# Side-chain swaps at a nanobody interface with ribonuclease VapC

This site on the bacterial ribonuclease VapC poses a mixed chemical problem. Its mostly helical surface sets leucine, valine and isoleucine among acidic and basic side chains, so a binder must cover nonpolar groups without stranding nearby charges away from water.

Target sequence: MVALPDLVLDTHACIFALVAPHRLGRRARAAMRRVEQGRETAWIPAVVLAEVALLRELRRIDIGHADVRDALEEIPSLRFLPLDLPQLDEFVAAGAIREAFDRLIIAAARSVGAKLVTRDARIQESGLVQTVWD

Starting nanobody: QVQLQESGGGLVQAGGSLRLSCAASGRTDDIKLMGWFRQAPGKEREFVAAVRWGSGRTYNADSVKGRFTISRDNAKNTVSLQMNSLKPEDTAVYYCAASESLLLKESLFGYWGQGTQVTVSS

Structure prediction before any mutation:
Amino acid sequence: MVALPDLVLDTHACIFALVAPHRLGRRARAAMRRVEQGRETAWIPAVVLAEVALLRELRRIDIGHADVRDALEEIPSLRFLPLDLPQLDEFVAAGAIREAFDRLIIAAARSVGAKLVTRDARIQESGLVQTVWD
Amino acid sequence: QVQLQESGGGLVQAGGSLRLSCAASGRTDDIKLMGWFRQAPGKEREFVAAVRWGSGRTYNADSVKGRFTISRDNAKNTVSLQMNSLKPEDTAVYYCAASESLLLKESLFGYWGQGTQVTVSS
């Protein structure tokens, strides 16, 4: 009967969940265990895939776009969230966040009523979205 | 942190069967994948099969599809590899491996067993 909100992963949470889960905060790690068990859904916004691709091009990380696509195909509870107009409406409303990628990620979480998995203190303190980390 | 112990290797004739087992111990709560890799003399280590711990989904290399079956026992933190219709080309040292990563890439497997020899004679 109780409907729990889905999760949205920011870029660092996505990377950590895929390749370095020990770097996730305690509650983020517990949430990802439930996702891998199929008990919760985690969304990966389009902007997160774009940022992974950019970080790979800059040689800041060792995984890339293909790895995220593979995970999306292999783990049913890990789902792609396309950019749409409801997200852009939320983007307009989230003007307190100046960095565009962060703002789009917050907007994605707000558009679907999800908690955002993030370690970013500015986002956690913003009050714009409920967050999960420690 | 995580210790892996293989068992079940040995000598078998072509067309025969063999079952490998691997038990994980230590801090196993964060293991996401367990599986098997193999290395034949003079060749690079290659993926054989894996099971995703949370869902039970399995993966096989094309070279062993239809012949090898990986299975898990969640209560005992073990995986088994049933190897049927063995060929001389399957001769290799078989390594159990485990990963805390969700991605199925060899470089992300952080825990490895000692290896067990499988020899398939003509």

All structures and binding effects described here are computed, and none is measured. Residues are numbered sequentially along each chain, without an antibody numbering scheme. Each mutant is made from and compared with the baseline, the best design up to that point.

In the starting model, the binder's CDR3 lies across target Ala17, Leu18 and Val19 and reaches Asp67. CDR2 meets target Glu74 and Ile75, while CDR1 forms salt bridges with target Arg33 and Glu36.

## The edges at target Val19 and Glu74

The interface after Ser101Arg, in CDR3, is predicted to be more stable. Serine rests against target Val19, and arginine keeps that contact while adding a hydrogen bond to the Val19 backbone. Binder Lys32 also gains contact with target Pro21. The added bond may account for the gain, and this mutant becomes the baseline.

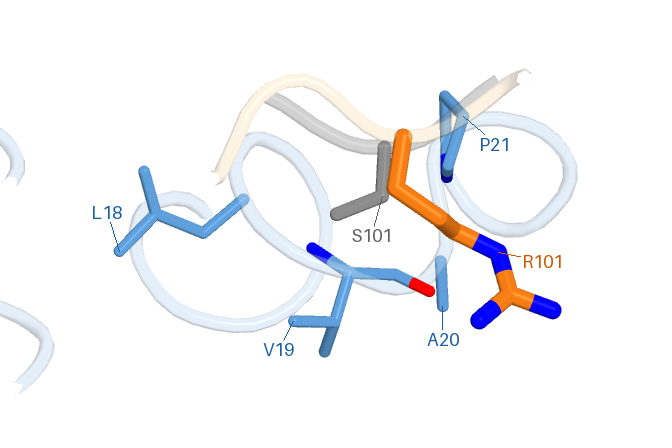
Ser101Arg beside target Leu18, Val19, Ala20 and Pro21, with the old side chain gray, the new one orange and target residues blue. Throughout, dashed lines are the polar contacts of just the one model drawn; the text counts only contacts that most of the models share.

The CDR2 mutant Arg57Tyr looks like a worse binder than the baseline in the prediction. Arginine hydrogen-bonds to the backbone of target Glu74 and lies against Pro76, whereas tyrosine only grazes Glu74. The rigid ring probably cannot place a donor where the flexible arginine does, so Arg57 stays.

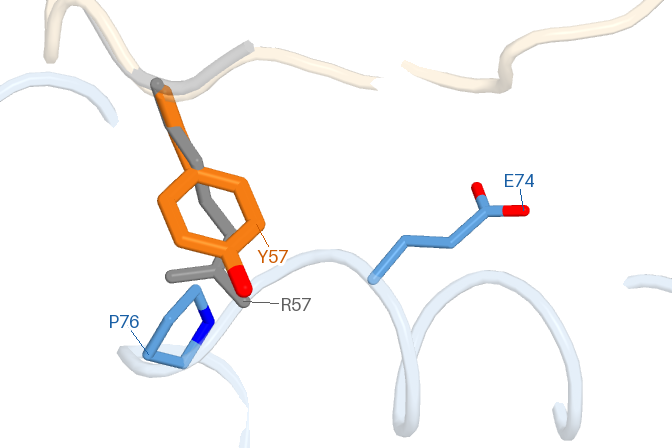
Arg57Tyr with target Glu74 and Pro76.

Relative to the baseline, Leu104Phe in CDR3 strengthens the predicted interaction. Neither side chain does more than brush target Glu74, so the benefit may be indirect. Binder Gly54 gains a backbone hydrogen bond to target Glu36 and binder Tyr59 a hydrogen bond to target Glu74. Meanwhile, binder Lys32 loses its salt bridge and Arg57 its bond to the Glu74 backbone. Phe104 is carried forward.

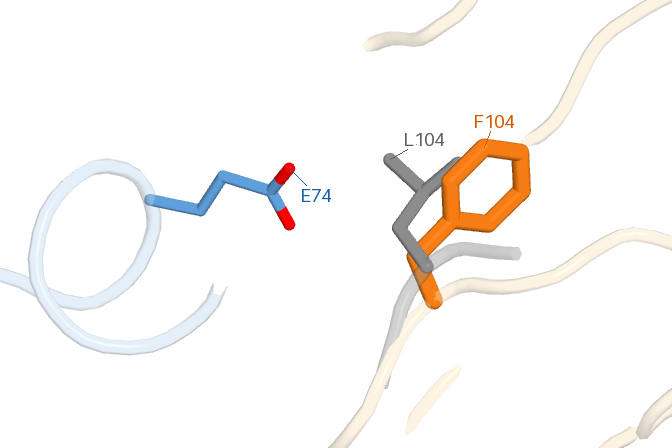
Leu104Phe beside target Glu74.

## The centre of CDR3

The modelled interface after Leu103Met is far less stable. Binder Leu103 sits against target Leu18, Val19 and Asp67, and its backbone hydrogen-bonds to that of Leu18. Methionine preserves all of this and also reaches target Ile63, so the contacts do not explain the loss. A branched, less flexible side chain may simply fit better.

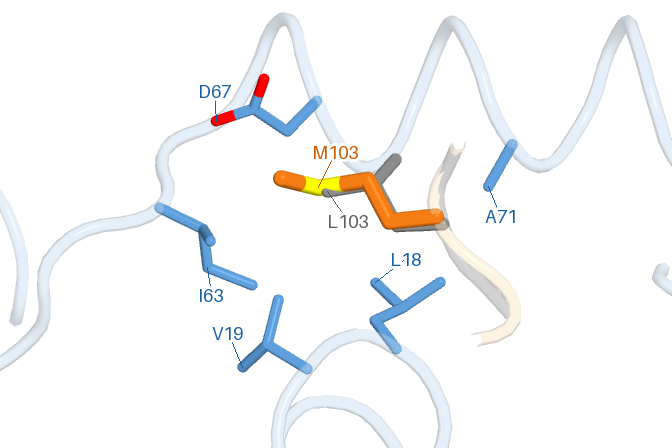
Leu103Met among target Leu18, Val19, Ile63, Asp67 and Ala71.

The Leu103Phe mutant is predicted to be a much worse binder than the baseline. The ring extends to target Asp70 and Ala71, but the backbone bond to Leu18 disappears, as do the hydrogen bonds from binder Gly54 and Arg101. The extra bulk plausibly displaces the loop, and Leu103 is retained.

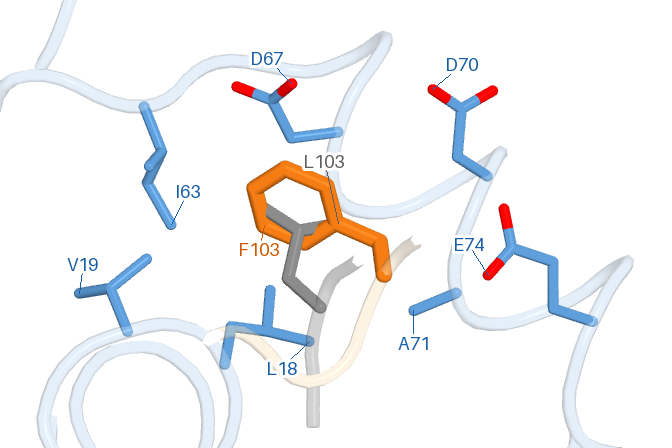
Leu103Phe with target Leu18, Val19, Asp67, Asp70 and Ala71.

Compared with the baseline, the reversion Arg101Ser makes the computed interaction stronger. Arginine bonds to the backbone of target Val19 and touches Pro21, while serine only skims the stretch from Ala17 to Pro21. Binder Leu108 gains contact with Val19, and binder Leu102 loses its backbone bond to target Leu18. These contacts do not clearly explain why the preference reverses, although Phe104 may have altered what the loop accommodates. The new baseline differs from the start only by Leu104Phe.

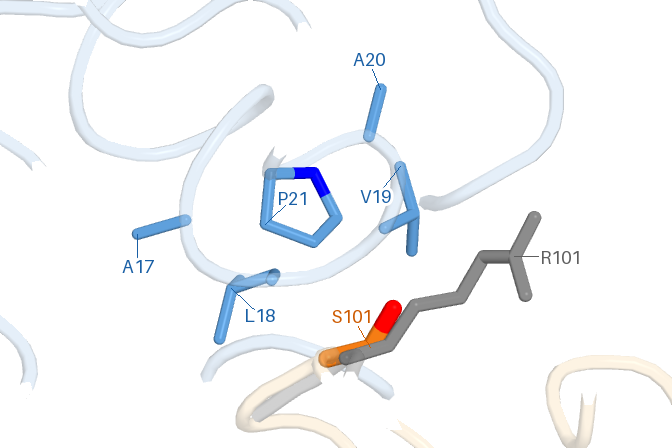
Arg101Ser along target Ala17 to Pro21.

After Phe104Tyr, the interface is expected to be far less stable. Both rings make only marginal contact with target Glu74. However, binder Gly54 loses its bond to target Glu36, and the backbone bond of binder Leu102 moves from target Ala17 to Leu18. The added hydroxyl may disturb how the loops sit, and phenylalanine stays.

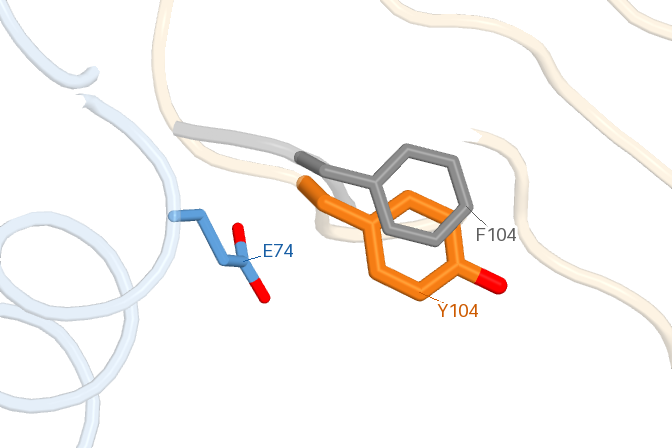
Phe104Tyr beside target Glu74.

## Around target Glu36 and Ile75

The CDR2 mutant Gly54Asn is modelled as a worse binder than the baseline. Glycine bonds to target Glu36 through its backbone. Asparagine also hydrogen-bonds to Glu36 and presses against both it and Gln37, while binder Asp30 loses its packing against target Arg33. The loop may favor glycine's small size or backbone freedom over the added contact.

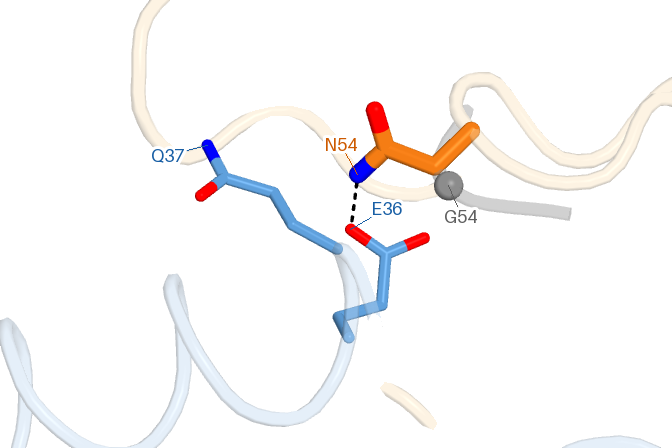
Gly54Asn with target Glu36 and Gln37.

Against the baseline, Gly54Ser/Leu108Ile makes the predicted interaction much weaker. Serine touches and hydrogen-bonds to target Glu36 in place of glycine's backbone bond. In CDR3, leucine lies against target Val19, which isoleucine scarcely reaches. Either swap could be responsible, and neither is kept.

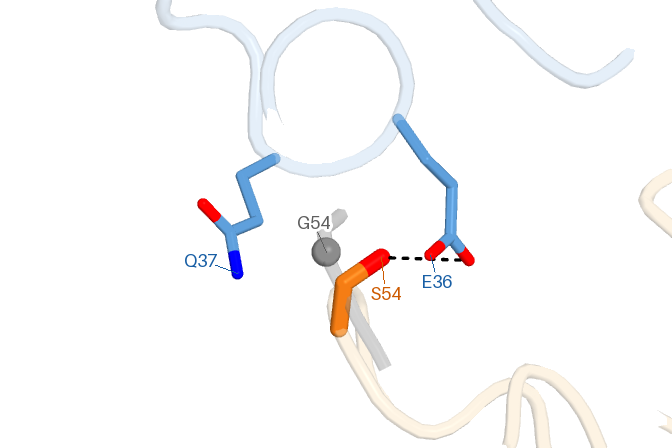
Gly54Ser with target Glu36 and Gln37.

The interface after Leu102Arg is predicted to be far less stable. This CDR3 leucine nestles among target Ala17, Leu18 and Ile75 and bonds to the Ala17 backbone. The arginine mutant cannot be placed reliably, so its contacts are unknown. A long, charged side chain is probably a poor match for these nonpolar neighbours.

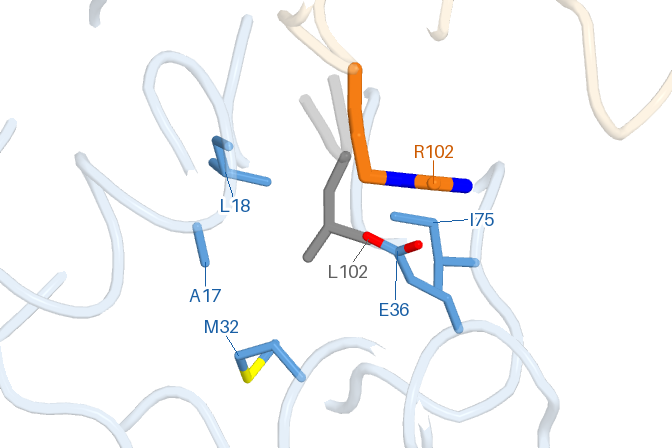
Leu102Arg with target Ala17, Leu18, Met32, Glu36 and Ile75.

In the model, Arg52Ser looks like a much worse binder than the baseline. This CDR2 arginine forms salt bridges with target Glu36 and Glu74 and leans on Ile75. Serine offers only a hydrogen bond to Glu74, and binder Gly54 and Tyr59 also lose contacts. Removing a positive charge from between the carboxylates is the likely cost, and the baseline is unchanged.

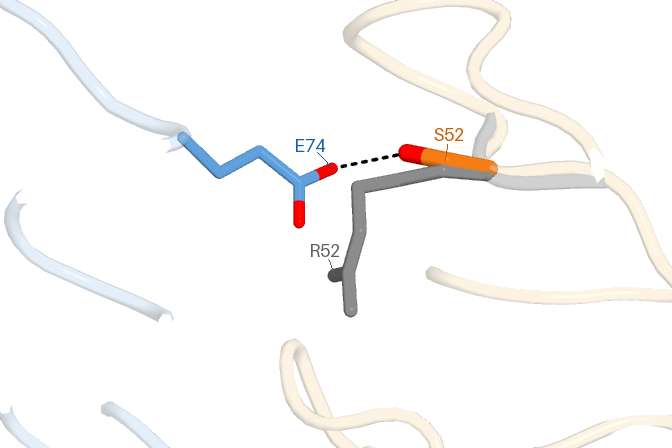
Arg52Ser near target Glu74, with the old binder laid onto the new pose.

## The CDR3 flanks at target Pro21 and Asp67

Relative to the baseline, Ser101Asp weakens the computed interaction. Aspartate lies against target Leu18 and Val19, which serine only skims, and binder Leu108 loses its contact with Val19. New salt bridges from binder Asp30 and Glu100 to target Arg29 do not compensate. Drawing a carboxylate out of water onto nonpolar surface may be the penalty.

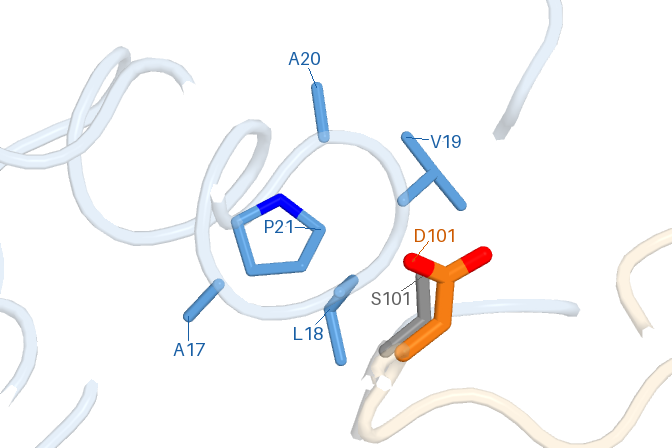
Ser101Asp along target Ala17 to Pro21.

The modelled interface after Glu100Gln is far less stable. Both residues only brush target Pro21, so direct contacts offer no explanation. Elsewhere, binder Leu108 leaves target Val19, and the backbone bond of binder Leu102 shifts from target Ala17 to Leu18. The negative charge may help hold CDR3 in shape, and Glu100 stays.

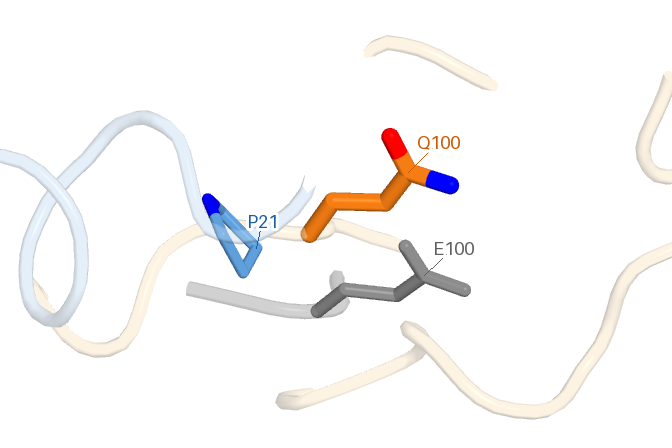
Glu100Gln beside target Pro21.

The Ser101Ala/Lys105Arg mutant is predicted to be a better binder than the baseline. Alanine settles against target Pro21, which serine hardly meets, and arginine preserves lysine's salt bridge with target Asp67. A methyl group suits the proline ring, and a guanidinium group pairs well with a carboxylate, but neither swap is tested alone. Both enter the baseline.

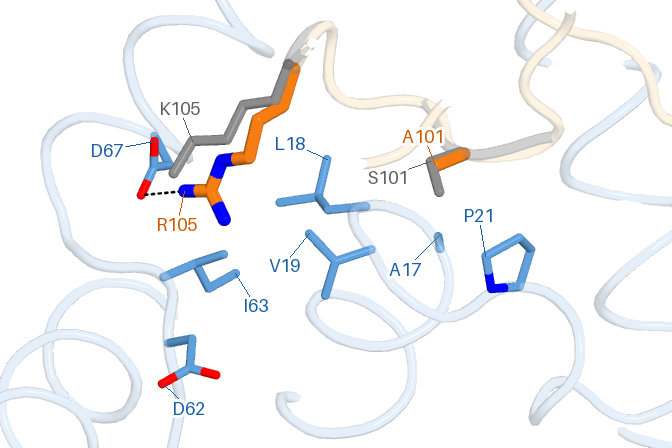
Ser101Ala/Lys105Arg with target Leu18, Val19, Pro21, Asp62, Ile63 and Asp67.

## CDR2 at target Glu36 and Gln37

Compared with the baseline, Gly54Ile makes the predicted interaction much weaker. Isoleucine contacts target Glu36 and Gln37 but lacks glycine's backbone hydrogen bond. Binder Arg52 also loses its salt bridge to Glu36, which pairs with binder Lys32 instead. The branched side chain probably crowds this polar network, and glycine is retained.

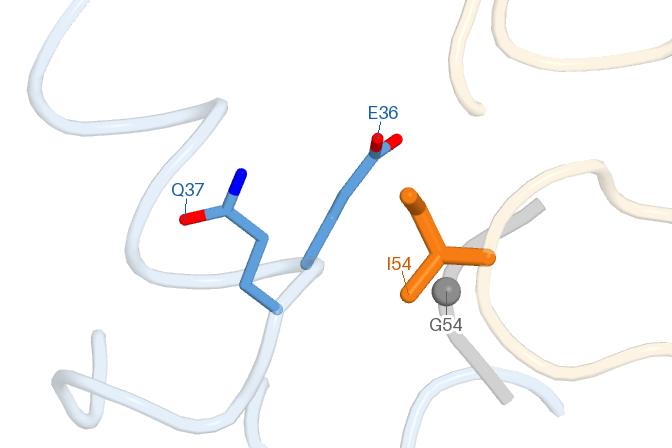
Gly54Ile with target Glu36 and Gln37.

## The whole interface

The best design overall carries Ser101Ala/Leu104Phe/Lys105Arg. It is predicted to bind far better than the starting nanobody, and its interface is modelled with confidence.

Final sequence: QVQLQESGGGLVQAGGSLRLSCAASGRTDDIKLMGWFRQAPGKEREFVAAVRWGSGRTYNADSVKGRFTISRDNAKNTVSLQMNSLKPEDTAVYYCAASEALLFRESLFGYWGQGTQVTVSS

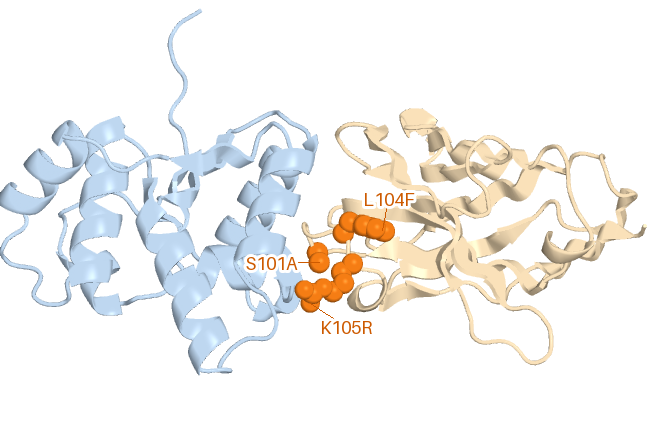
The final complex, with the target pale blue, the binder pale orange and the side chains that differ from the start as orange spheres.

The predictions favor a binder that covers target Ala17, Leu18, Val19 and Ile75 with leucines at positions 102 and 103, anchored by backbone hydrogen bonds. Around this nonpolar centre, they favor complementary charges: binder Arg52 toward target Glu36, a basic residue at 105 toward target Asp67, and the unvaried Asp30 toward target Arg33. Binder Arg57 and Tyr59 flank target Glu74.

Glycine is preferred at binder position 54, as are Glu100 and Phe104 despite their slight direct contact. Position 101 appears to depend on context, with a small, uncharged residue favored once Phe104 is present. The predictions argue against arginine at 102, aspartate at 101, methionine or phenylalanine at 103, tyrosine at 57 or 104, and removing the charge at 52 or 100. Touching more of this target is not enough, since several swaps that add contact weaken the predicted binding.